Tuning a nanobody against ribosomal protein bS6

The starting design is a nanobody that rests all three CDR loops on small ribosomal subunit protein bS6 from Rickettsia peacockii.

Target sequence: MSFYESVFIIRQDVSLNDIDKIVDDFAKIIKDNNGTIIKKEYWGLRTLAYKIGNNKKGHYYFLGLDITGNVKEELERKMKLNENIIRFLTIQADSISSEPSPILKNQSTENAPVIDVTINN

Starting nanobody: EVQLVESGGGLVKPGGSLRLSCAASGFPIITYDMAWFRQAPGKEREFVSKIYVTGRTEYADSVKGRFTISRDNAKNSLYLQMNSLRAEDTAVYYCARYEPDGGDDDLIWGQGTLVTVSS

Numbering runs sequentially along each chain, and residues belong to the nanobody unless marked as the target's. CDR1 lies against target Lys39, Glu41, Pro100 and Leu104, with Asp33 forming a salt bridge to target Lys40. CDR2 spans the target's helix around Asp20 and strand around Tyr42, while CDR3 hydrogen-bonds to target Ile37 and Lys40. All structures and binding effects here are computed and would need confirming by experiment.

Problem 1. Arg56 touches target Leu16 and Asn17 and pairs with target Asp20, Asp101 bonds to the backbone of target Ile37, and Gly103 grazes target Lys31. What follows from Arg56 to Ser, Asp101 to Gln and Gly103 to Trp?

Solution. Computed binding goes up, and this becomes the template, the best design so far, on which mutations are made. Ser56 hydrogen-bonds to target Asn17 and Asp20, Gln101 loses the backbone bond, and Trp103 lies against target Lys28 and Lys31. This step alone cannot apportion credit.

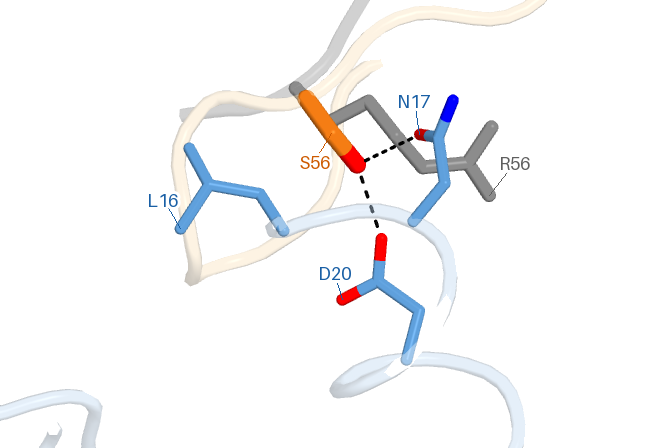
Arg56 to Ser, with the old side chain gray, the new one orange, and target Leu16, Asn17 and Asp20 blue. Only one of the repeated predictions is pictured each time, with dashes for its possible hydrogen bonds; the text goes by what most predictions agree on, which may be fewer bonds.

Problem 2. Thr54 sits among target Leu16, Tyr42 and Tyr61 and, like Ser56, bonds to target Asp20; Gln101 touches target Ile37. What about Thr54 to Tyr, Ser56 to Lys and Gln101 to Tyr?

Solution. The variant comes out far behind in the prediction, with no reliable placement on the target. Crowding at position 54 is one possible cause.

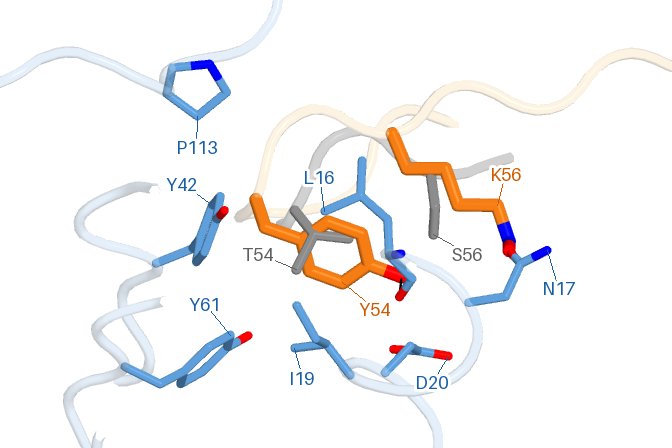
Thr54 to Tyr and Ser56 to Lys, with target Leu16, Asp20 and Tyr42.

Problem 3. Val53 rests on target Lys40 and Tyr61. What does Val53 to Ile do?

Solution. It is expected to enhance affinity and joins the template. Ile53 also reaches target Glu41 and Tyr42, so its extra carbon probably fills space against the strand.

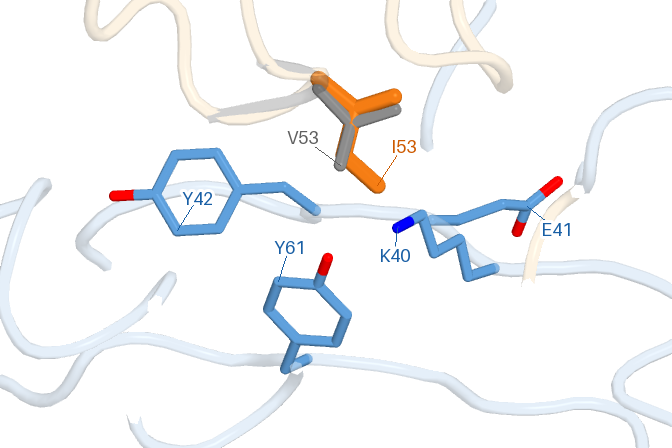
Val53 to Ile, with target Lys40, Glu41, Tyr42 and Tyr61.

Problem 4. Pro28 touches target Pro100, Thr31 meets target Glu41, and Ile53 covers the strand. How do Pro28 to Thr, Thr31 to Ser and Ile53 to Val fare?

Solution. Computed binding goes down. Thr28 keeps its partner, but Ser31 hardly reaches the target, Val53 loses target Tyr61, and the backbone bond from nanobody Pro100 to target Lys40 disappears. The smaller side chains may loosen the fit.

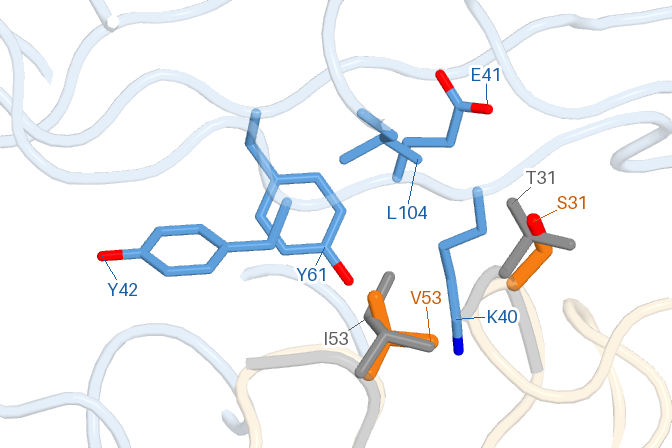
Ile53 to Val and Thr31 to Ser, with target Lys40, Glu41 and Tyr61.

Problem 5. Ile30 touches target Leu104, while Tyr52 and Ser56 both meet target Asp20. What comes of Ile30 to Tyr, Tyr52 to Asn and Ser56 to Trp?

Solution. The prediction puts this slightly behind. Tyr30 keeps target Leu104, Asn52 bonds to target Asp20, and Trp56 bonds to target Asn17. Small losses may add up: position 56 releases target Asp20, Thr31 target Glu41, and Ile53 target Tyr61.

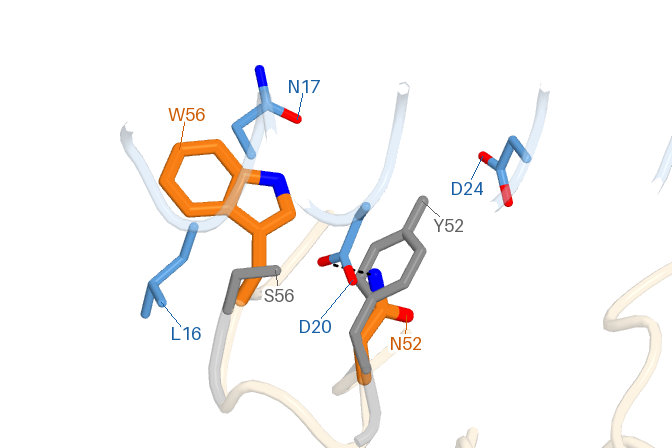
Ser56 to Trp and Tyr52 to Asn, with target Leu16, Asn17 and Asp20.

Problem 6. Ile53 reaches target Tyr61, Gln101 target Ile37, and Trp103 target Lys28 and Lys31. What happens with Ile53 to Val, Gln101 to Asp and Trp103 to Ser?

Solution. Computed binding is about level, and the template stays. Packing thins at all three positions, but new hydrogen bonds may compensate, from Ser103 to target Lys31 and from the Arg71 backbone to target Glu110.

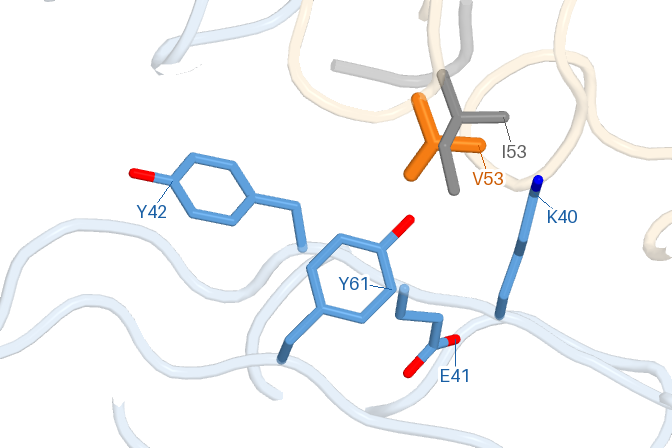
Ile53 to Val, with target Lys40, Glu41, Tyr42 and Tyr61.

Problem 7. Ile30 lies on target Leu104, Tyr52 on target Asp20, and Ile53 on the strand. Where do Ile30 to Val, Tyr52 to His and Ile53 to Ala lead?

Solution. They are expected to reduce affinity sharply. Val30 and His52 retain their partners, whereas Ala53 only skims the surface, making lost packing there the likeliest cause.

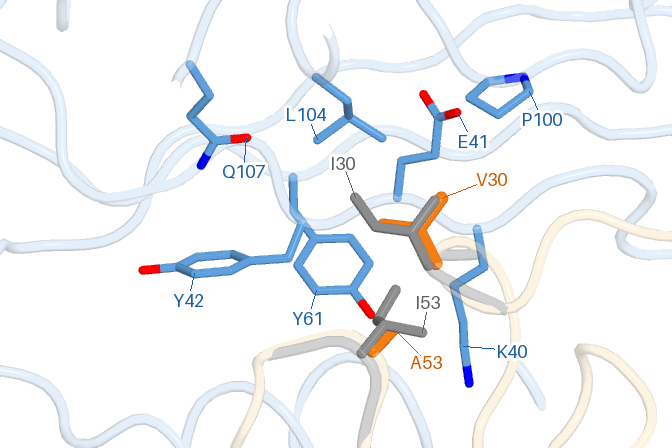
Ile53 to Ala and Ile30 to Val, with target Tyr42, Tyr61 and Leu104.

Problem 8. Ser56 touches target Leu16 and bonds to target Asn17 and Asp20. What is the effect of Ser56 to Gly?

Solution. Predicted affinity hardly moves, and the template keeps serine. Glycine gives up nearly all these contacts, suggesting that serine's bonds are worth little more than the bonds to water they replace.

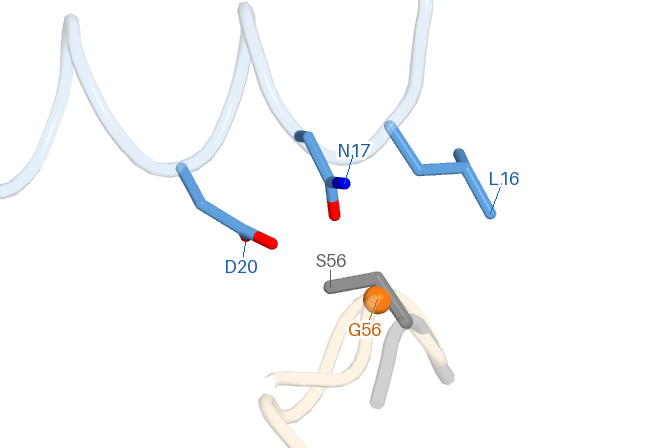
Ser56 to Gly, with target Leu16, Asn17 and Asp20.

Problem 9. Gln101 leans on target Ile37. How does Gln101 to Tyr compare?

Solution. It comes out behind in the prediction. Yet the tyrosine adds packing on target Val23, Asp24 and Ala27 and bonds to target Lys40 and Tyr61. These contacts do not explain the loss, though covering charged groups may carry a cost.

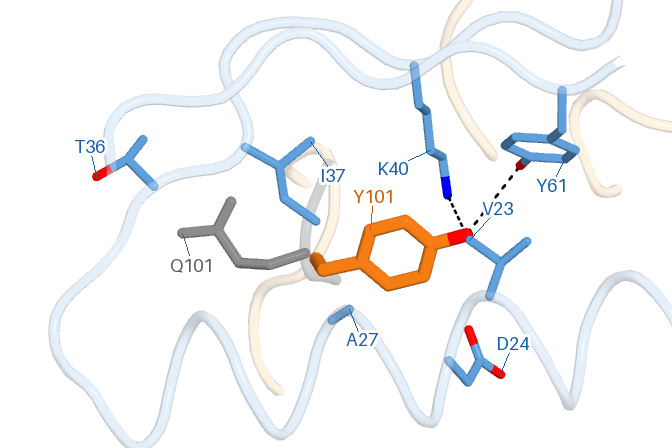
Gln101 to Tyr, with target Asp24, Ile37, Lys40 and Tyr61.

Problem 10. Asp105 forms a salt bridge with target Lys31. What does Asp105 to Gln change?

Solution. Computed binding holds roughly steady, and the template is unchanged. Gln105 has no lasting target contact, so the bridge probably contributes little, as is common for exposed charge pairs.

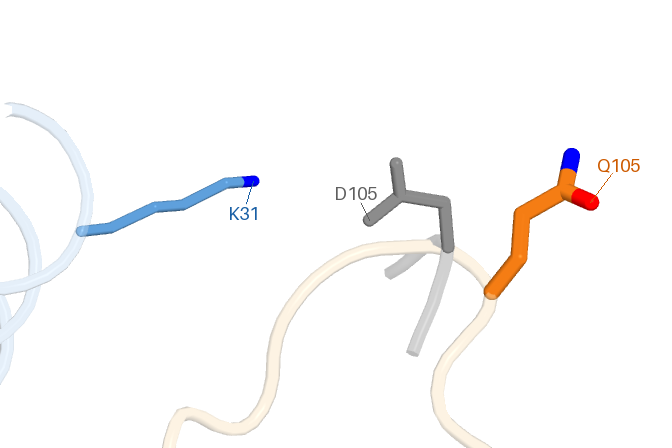
Asp105 to Gln, with target Lys31.

Problem 11. Ile29 has no regular target partner, Ser56 bonds to target Asn17 and Asp20, and Trp103 covers target Lys28 and Lys31. What about Ile29 to Leu, Ser56 to Arg and Trp103 to Pro?

Solution. Computed binding goes down steeply. Arg56 regains its salt bridge, but neither Leu29 nor Pro103 holds the target, and nanobody Pro100 loses its bond to target Lys40. Proline may distort CDR3, and arginine may share the blame.

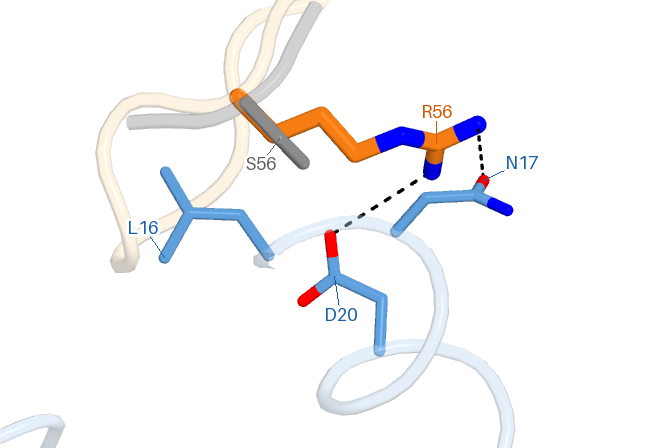
Ser56 to Arg, with target Leu16, Asn17 and Asp20.

Problem 12. Thr31 touches target Glu41, Thr54 bonds to target Asp20, and Asp106 brushes target Lys31. How do Thr31 to Ile, Thr54 to Phe and Asp106 to Gln fare?

Solution. The design falls far behind in the prediction and finds no dependable binding arrangement. As in step 2, a ring at position 54 is a suspect.

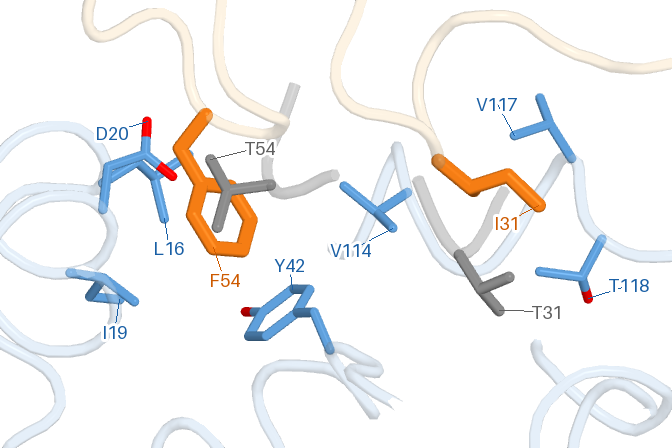
Thr54 to Phe and Thr31 to Ile, with target Leu16, Asp20 and Tyr42.

Problem 13. Thr54 sits against target Leu16 and Tyr42 while bonding to target Asp20. What does Thr54 to Trp do alone?

Solution. It is expected to reduce affinity greatly, and the complex cannot be modelled with confidence. One large ring here is enough, suggesting a tight site suited to threonine's methyl and hydroxyl groups.

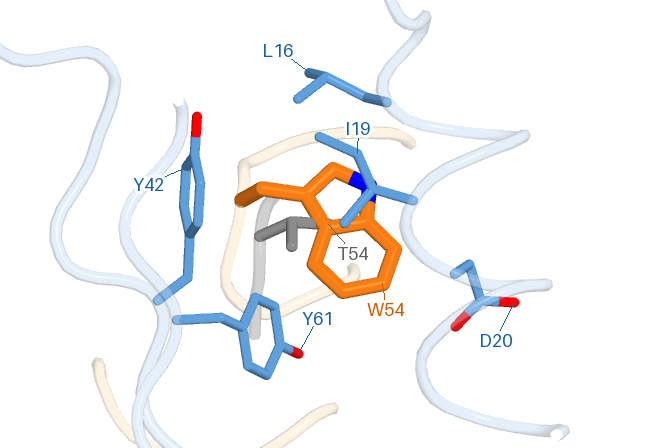
Thr54 to Trp, with target Leu16, Asp20, Tyr42 and Tyr61.

Problem 14. Ile53 contacts the strand and target Tyr61, Gln101 target Ile37, and Trp103 target Lys28 and Lys31. What follows from Ile53 to Val, Gln101 to Asp and Trp103 to Gly?

Solution. The prediction is roughly a tie, so the template stands. Asp101 recovers its bond to the backbone of target Ile37, perhaps offsetting lost packing at 53 and 103. This variant differs from the start only by Ser56, which suggests that replacing arginine helps.

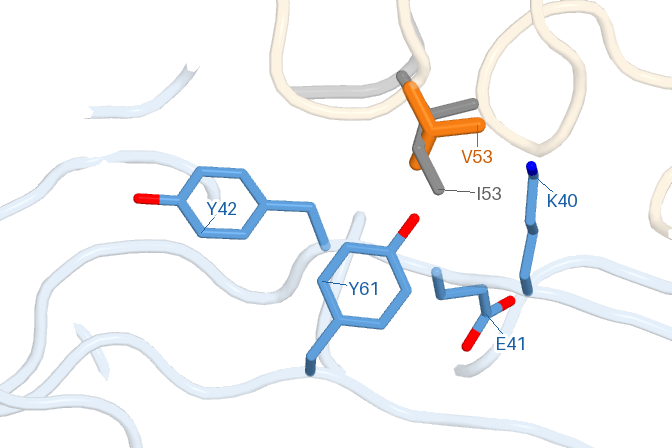
Ile53 to Val, with target Lys40, Glu41, Tyr42 and Tyr61.

Problem 15. Pro28 rests on target Pro100. What happens with Pro28 to Thr?

Solution. Expected affinity is much the same, and proline stays. Thr28 keeps the contact while others shift, so the ring seems dispensable. The backbone bond to target Lys40 also vanishes, so its loss alone is unlikely to explain steps 4 and 11.

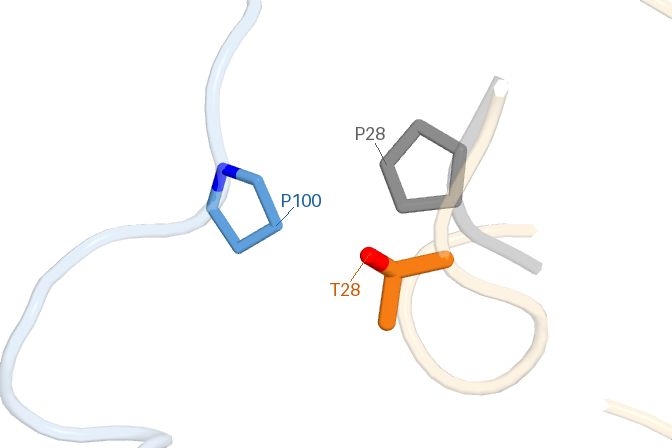
Pro28 to Thr, with target Pro100.

Problem 16. Ile29 lacks a target partner, Ser56 bonds to target Asn17 and Asp20, and Gln101 touches target Ile37. What comes of Ile29 to Phe, Ser56 to Gly and Gln101 to Asp?

Solution. The trio comes out ahead in the prediction and becomes the template. Asp101 bonds to the backbone of target Ile37, and Tyr52 gains a bond to target Asp24. Phe29 makes no lasting target contact and Gly56 very little. Since glycine alone is neutral, the new bonds or an indirect effect on loop shape may be responsible.

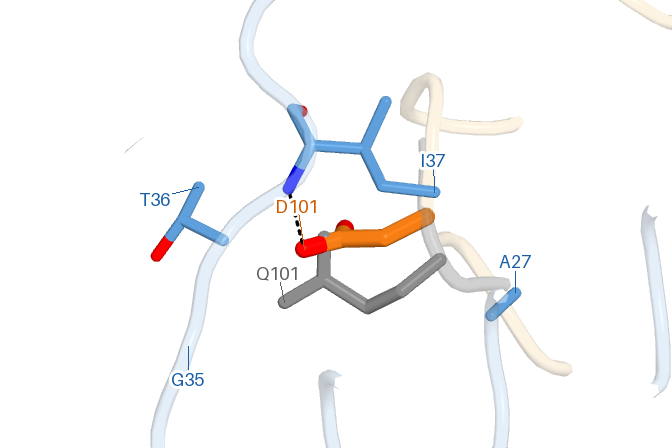
Gln101 to Asp, with target Gly35, Thr36 and Ile37.

Problem 17. Thr31 touches target Glu41 and Pro100, Glu58 lies near the like-charged target Asp24, and Trp103 covers target Lys28 and Lys31. What about Thr31 to Glu, Glu58 to Tyr and Trp103 to Glu?

Solution. Computed binding goes down heavily, leaving no trustworthy structure to interpret. Repulsion between Glu31 and target Glu41 is plausible but untested alone.

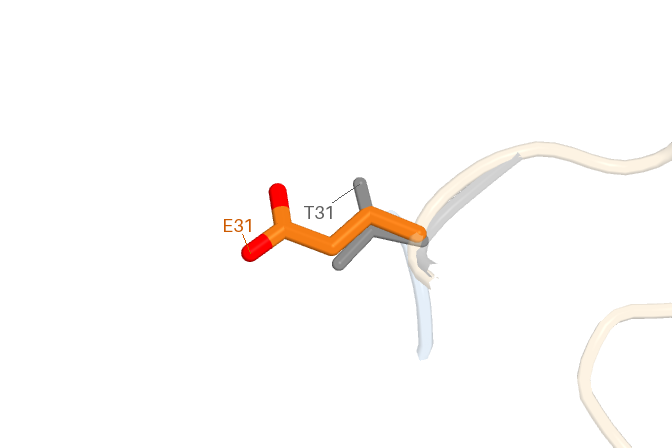
Thr31 to Glu, with the old nanobody laid onto the new pose and no target residue near enough to draw.

The best design is the template from step 16, far ahead of the start in the prediction. It carries Ile29 to Phe, Val53 to Ile, Arg56 to Gly and Gly103 to Trp, and its interface is modelled with confidence.

Final nanobody: EVQLVESGGGLVKPGGSLRLSCAASGFPFITYDMAWFRQAPGKEREFVSKIYITGGTEYADSVKGRFTISRDNAKNSLYLQMNSLRAEDTAVYYCARYEPDGWDDDLIWGQGTLVTVSS

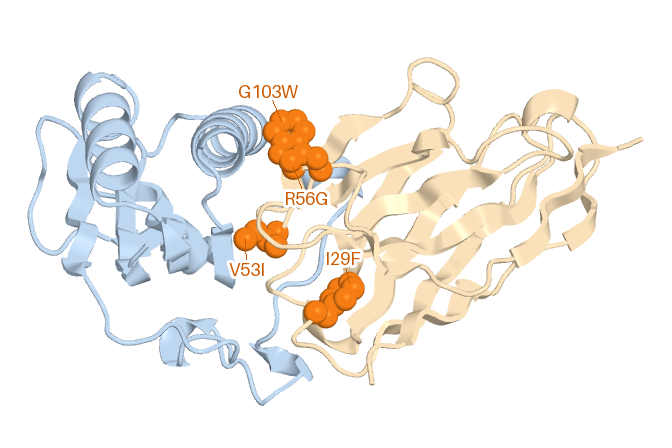
The final complex, with the target pale blue, the nanobody pale orange and side chains that differ from the start as orange spheres.

The predictions favor a closely fitted CDR2: a branched hydrophobic residue at 53, preferably isoleucine, against target Lys40 to Tyr42 and Tyr61, and a compact threonine at 54 bonding to target Asp20. Position 56 does well with serine or glycine. Alongside them, the best design keeps Tyr52 at target Asp20 and Asp24, and Asp33 paired with target Lys40. In CDR3 it places aspartate at 101 against the backbone of target Ile37 and tryptophan at 103 over target Lys28 and Lys31, although serine or glycine at 103 is tolerated in combinations containing Asp101.

The predictions argue against aromatic rings at 54 and tyrosine at 101. On the weaker evidence of combined mutations, they also disfavor alanine at 53, proline or glutamate at 103, and replacing Thr31.